Client: The target is Integron-associated effector binding protein domain-containing protein, from Bacillaceae.

Target sequence: MTGEKREETFRIVGLKGKGNFADFSTEVPSLAQRIMEKIDELQAVTGPEVAIYEPKRDRDHVEGIYYVGVIVNDPLTSVPDGMTYLELNEEYAMGKGHDIENLHKDLMNWMDDQGYQRKTEAYIVETYHPMEDGGEEVVVYLPIEGA

Starting minibinder: MKTFRELDREMFEKFLKPFKEVQKKYGAGLSMEEMKKILEKIQDSLIKDVEGLEFEDEKDRERLKERVKKRVLWGYRAYFIMLLNLSN

Consultant: All structures and outcomes here are computed predictions, with no experimental check.

Client: What happens with Q23->S and A78->H in the binder?

Consultant: Computed binding goes down sharply. In helix 1, serine loses glutamine's hydrogen bond to target S25. In helix 3, alanine fits against target S25, V28 and P29, while histidine keeps only V28. The ring may be too bulky there, though either replacement could be responsible.

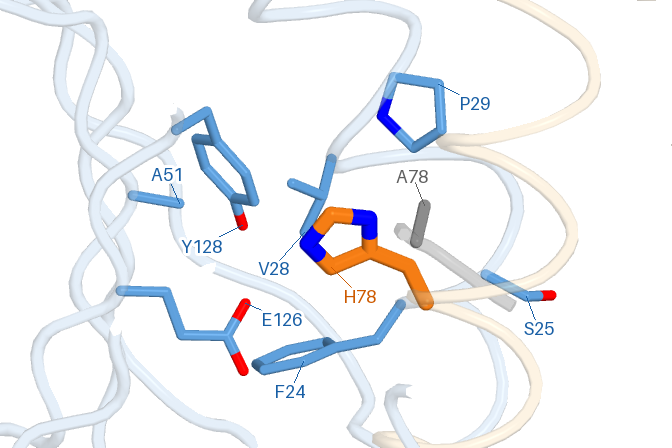
A78->H beside target S25, V28 and P29, with the old side chain gray, the new one orange and target residues blue. In every panel, a dashed line is a polar contact in that particular model; only those that persist from model to model count as bonds in the text.

Client: And L84->Y, in helix 3?

Consultant: It is predicted to be harmless. Tyrosine keeps leucine's contacts with target Y53 and H104, reaches I124 and hydrogen-bonds to R118. These additions bring no clear gain, so the start remains the running best.

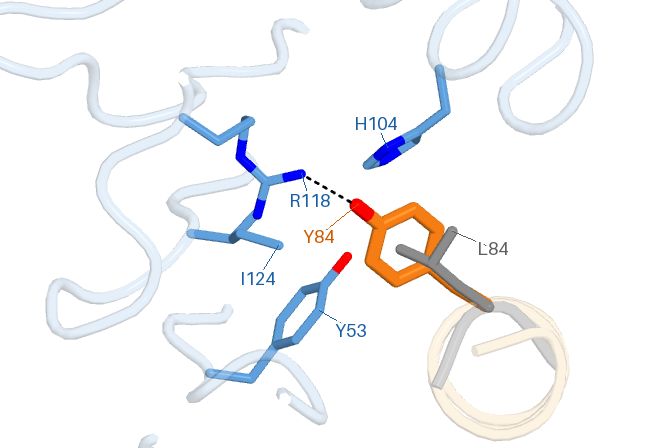
L84->Y among target Y53, H104, R118 and I124.

Client: What about L73->H, in the same helix?

Consultant: The design comes out level. Leucine only grazes target E136, and histidine rests against it more fully, apparently to little effect.

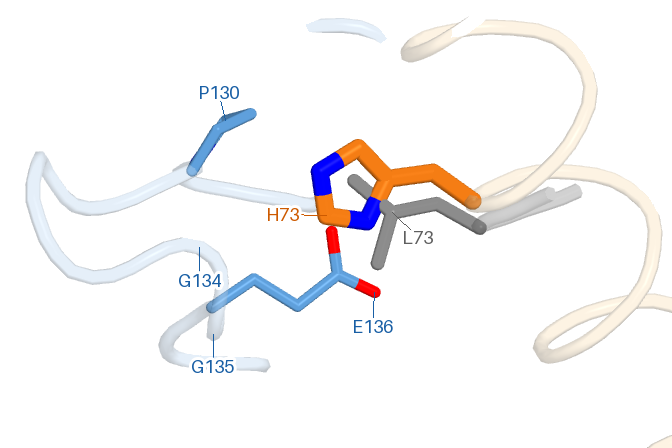
L73->H near target P130, G134, G135 and E136.

Client: How does R77->I fare?

Consultant: It is predicted to be harmful. Isoleucine still lies against target Y128 from helix 3, but arginine's salt bridges to E49 and E136 disappear. This acidic patch probably favors a positive partner.

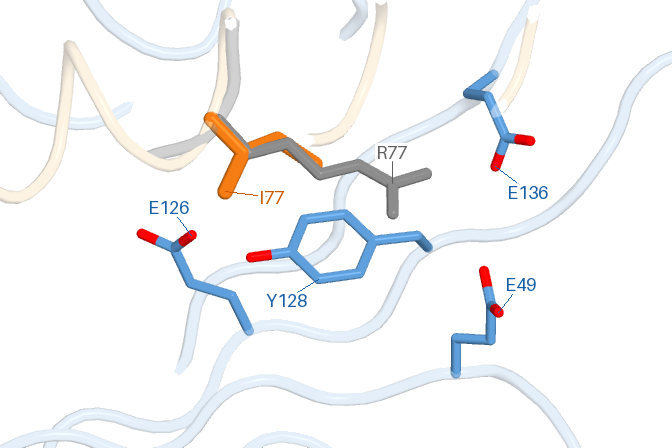
R77->I with target E49, Y128 and E136.

Client: What does L73->F do?

Consultant: It falls far behind in the prediction. Where leucine brushes target E136, phenylalanine presses on Y128 and V138. Elsewhere, binder R63 loses its salt bridge to target D40, and binder K70 leaves target M36 and gains a bridge to E136. Unlike histidine, this larger, greasier ring may shift how helix 3 sits.

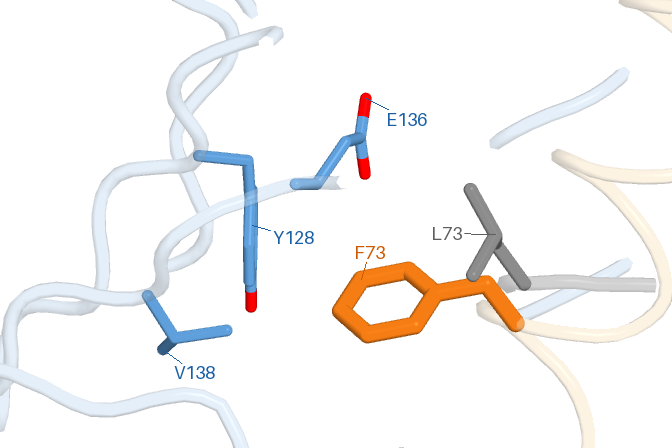
L73->F beside target Y128, E136 and V138.

Client: And K20->M, in helix 1?

Consultant: Computed binding holds steady. Both side chains lean on target T26, suggesting that lysine's charge matters little here.

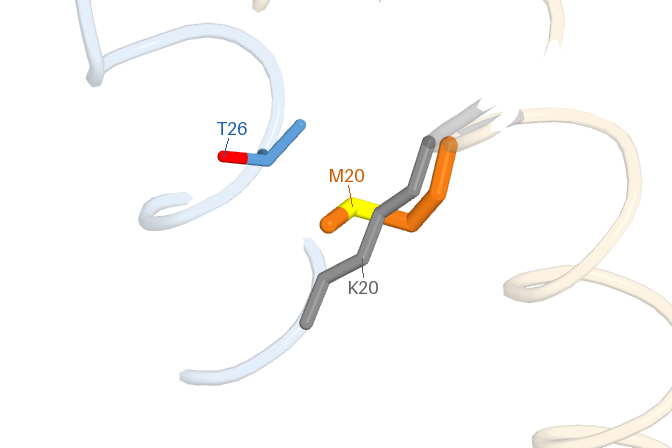
K20->M next to target T26.

Client: What about R9->Y, earlier in that helix?

Consultant: It is harmless in the prediction. Arginine's salt bridge to target E37 goes, and tyrosine finds no lasting contact, so that bridge seems dispensable.

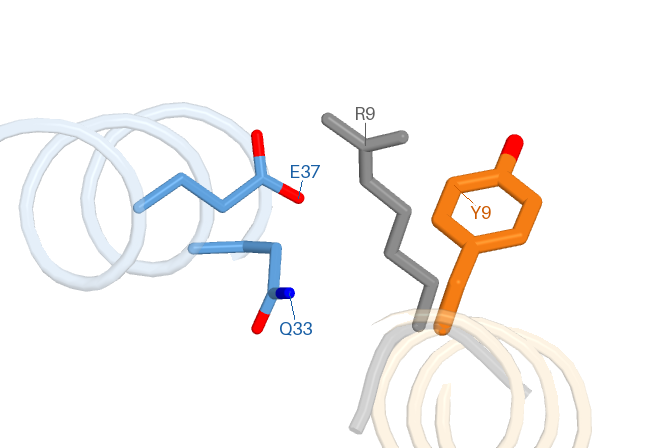
R9->Y near target Q33 and E37.

Client: Suppose Q23->M comes with L86->R?

Consultant: The design ties with the start, which is still the running best. Methionine stays against target S25 and T26 without the hydrogen bond. Near the end of helix 3, arginine gives up leucine's contacts with target F21 and A22. Together these losses have no evident cost.

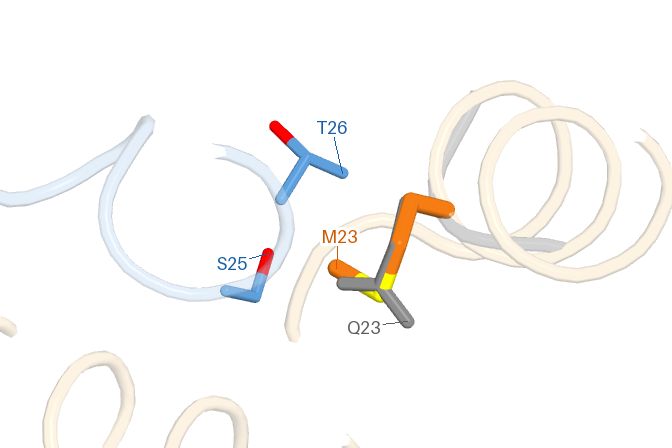
Q23->M beside target S25 and T26.

Client: How about L16->I with L84->F?

Consultant: This design comes out ahead in the prediction and becomes the running best. Position 16, in helix 1, only skims the target before and after. Phenylalanine keeps target Y53 and H104 and adds M108 and I124. Fuller hydrophobic packing is a plausible reason, since the tyrosine that brings no gain misses M108, but neither replacement is tested alone.

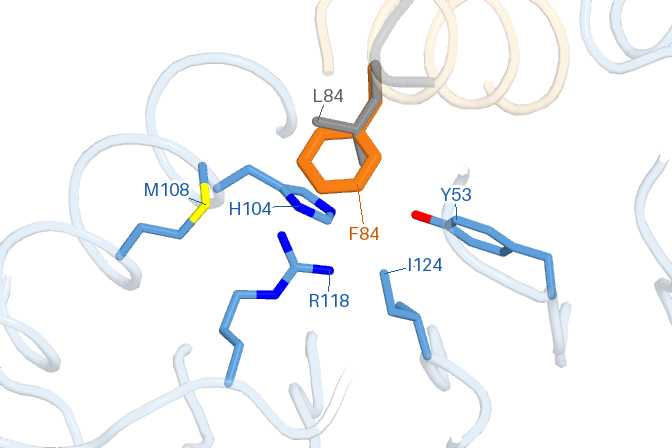
L84->F among target Y53, H104, M108 and I124.

Client: From there, what do F12->L and F84->M do?

Consultant: Computed binding goes down. In helix 1, leucine keeps target Q33 but loses P29 and S30, while methionine at 84 loses target M108 and I124. Both replacements remove an aromatic ring and reduce packing, so the blame cannot be divided.

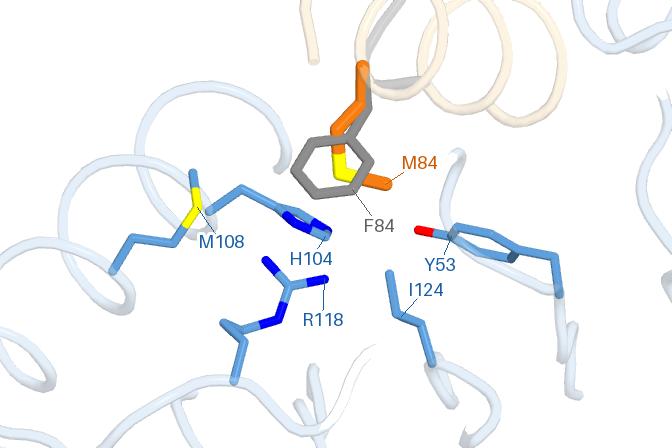
F84->M with target Y53, H104, M108 and I124.

Client: And N85->L, in helix 3?

Consultant: It is predicted to be helpful, and joins I16 and F84 in the running best. Asparagine touches target F21, P55 and K56, hydrogen-bonding to the K56 backbone. Leucine instead settles against target F21 and F24. A nonpolar side chain probably suits these rings well enough to outweigh the lost bond, even as binder W74 loses its own hydrogen bond to target E49.

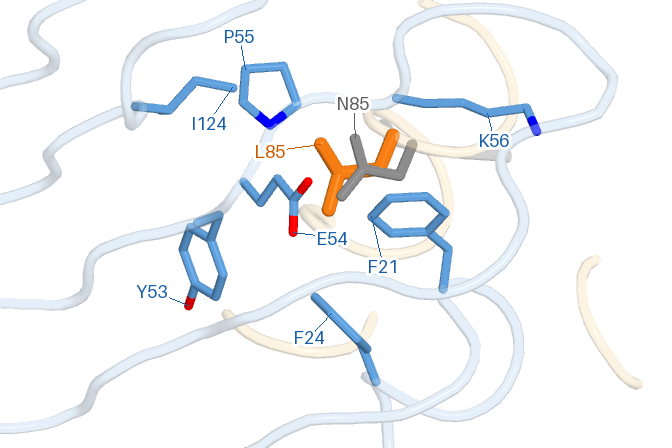
N85->L near target F21, F24, P55 and K56.

Client: What happens with L73->K and F80->A?

Consultant: Computed binding is about the same. Lysine has only slight contact with target E136, which leucine now rests against. At 80, also in helix 3, alanine keeps target I100 but loses E101 and H104. New polar contacts from binder K36 and Y76 to target D99 may compensate.

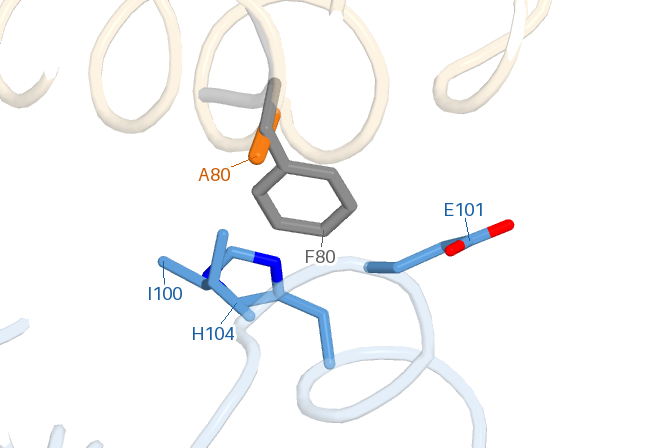
F80->A beside target I100, E101 and H104.

Client: And K70->A with F80->L?

Consultant: The pair is predicted to be harmless. Alanine drops lysine's contact with target M36 and its salt bridge to E49, while leucine covers target I100, E101 and H104 as phenylalanine does. Binder K70 thus appears less important than R77, further along helix 3.

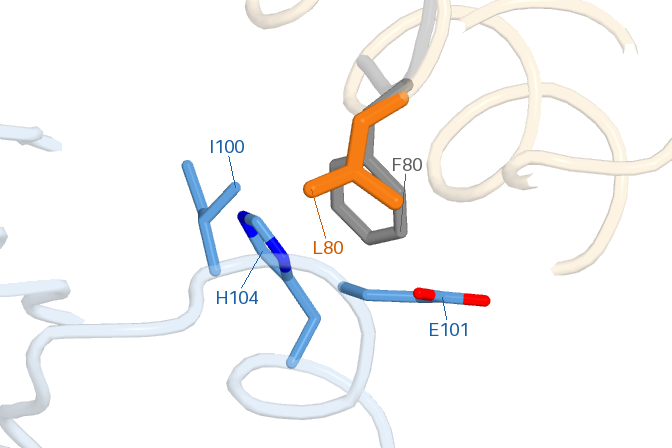
F80->L with target I100, E101 and H104.

Client: What about I81->F together with L85->W?

Consultant: The prediction puts this design far behind. Phenylalanine keeps target Y53 and adds E126. Tryptophan keeps target F21 but trades F24 for Y53 and E54, and binder L86 loses target F21. Two large rings a helical turn apart may crowd this area, though their separate effects are unknown.

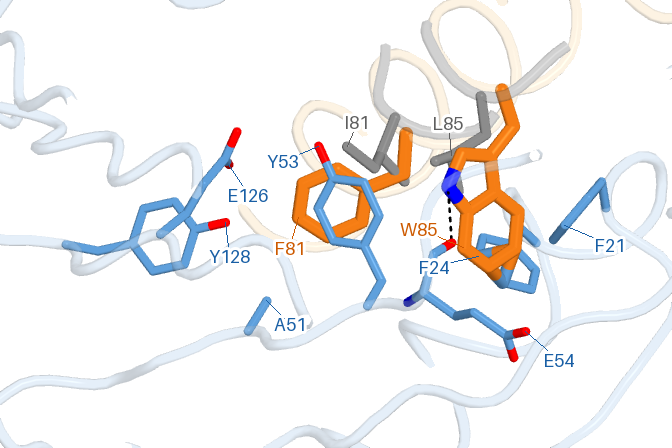
I81->F and L85->W among target F21, F24, Y53, E54 and E126.

Client: How do R71->I and F80->R fare?

Consultant: They come out even with the running best. Isoleucine, in helix 3, loses the hydrogen bond to target Q33, though binder R67 forms one there. Arginine at 80 keeps target I100 and H104, leaves E101 and makes a salt bridge to E126. Gains and losses may cancel.

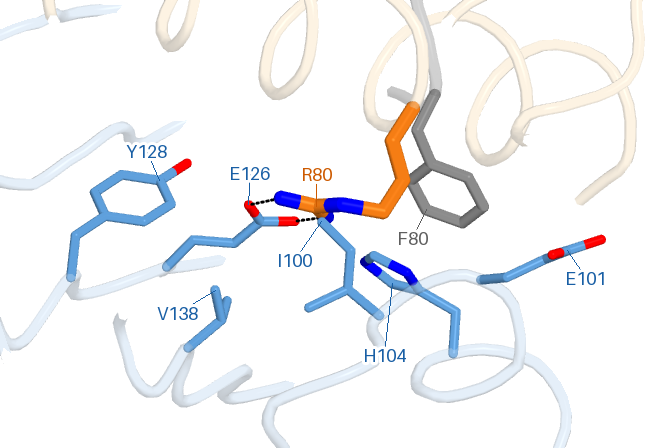
F80->R near target I100, E101, H104 and E126.

Client: What does Q23->M do alone?

Consultant: Computed binding hardly moves. Methionine exchanges the hydrogen bond to target S25 for packing against it, and keeps T26. That bond therefore seems unnecessary, at least when a long side chain maintains contact.

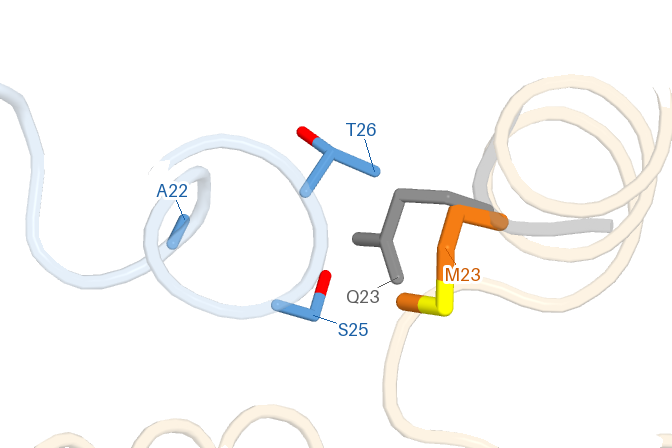
Q23->M with target A22, S25 and T26.

Client: And L73->K alone?

Consultant: It is predicted to be harmless. Leucine's packing against target E136 becomes a salt bridge, perhaps with the attraction offset by the cost of taking water away from the charges.

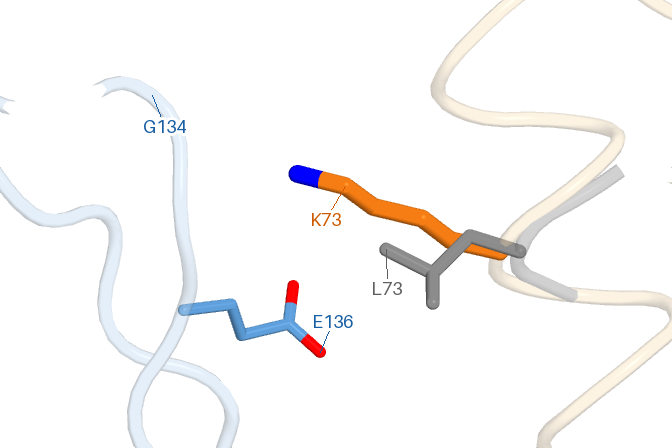
L73->K beside target G134 and E136.

Client: What if Q23->M is paired with F80->A?

Consultant: The design is level in the prediction, so neither replacement is kept. Methionine lies along target S25 and T26, and alanine again retains only I100. Binder K36 and Y76 once more engage target D99, possibly making up for the missing ring.

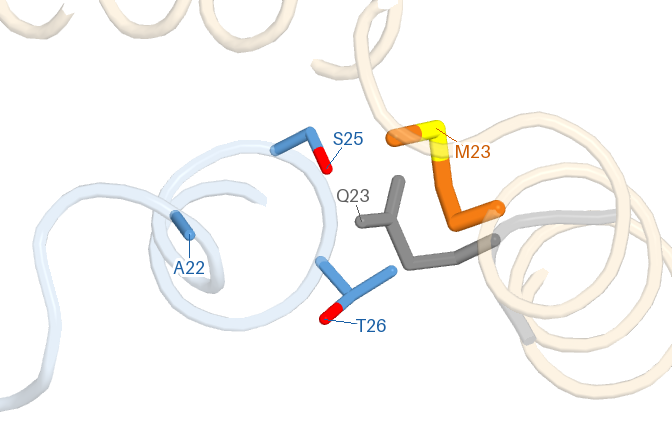
Q23->M near target A22, S25 and T26.

Client: Which design is best overall?

Consultant: The one carrying L16->I, L84->F and N85->L. It comes out ahead of the start in the prediction, with a confidently modelled interface.

Its sequence: MKTFRELDREMFEKFIKPFKEVQKKYGAGLSMEEMKKILEKIQDSLIKDVEGLEFEDEKDRERLKERVKKRVLWGYRAYFIMLFLLSN

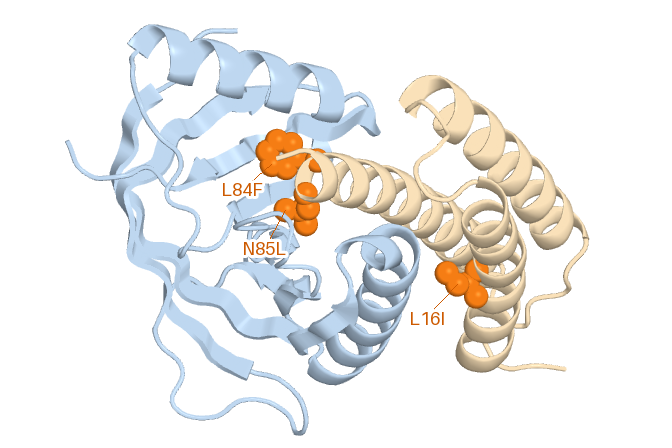
The final complex, with the target pale blue, the binder pale orange and the side chains from L16->I, L84->F and N85->L as orange spheres.

Client: So what does this target want from a binder?

Consultant: The predictions favor an interface carried mainly by helix 3. The clearest gain is leucine at binder 85, against target F21 and F24. Phenylalanine at 84, reaching target M108 and I124, is favored in company with binder I16. Binder R77 is best left positive, facing target E49 and E136. Binder W74 sits among target V28, A32, A51, V68 and Y128, although no replacement tests its importance.

Paired replacements suggest, less firmly, keeping a small residue at binder 78, isoleucine at 81, an aromatic ring at 12 and a long side chain at 23. Binder positions 9, 20, 70, 71, 80 and 86 tolerate the replacements tried, and an added salt bridge or hydrogen bond need not raise computed binding. The predictions disfavor phenylalanine at 73, isoleucine at 77, serine at 23 combined with histidine at 78, and large rings at 81 and 85 together.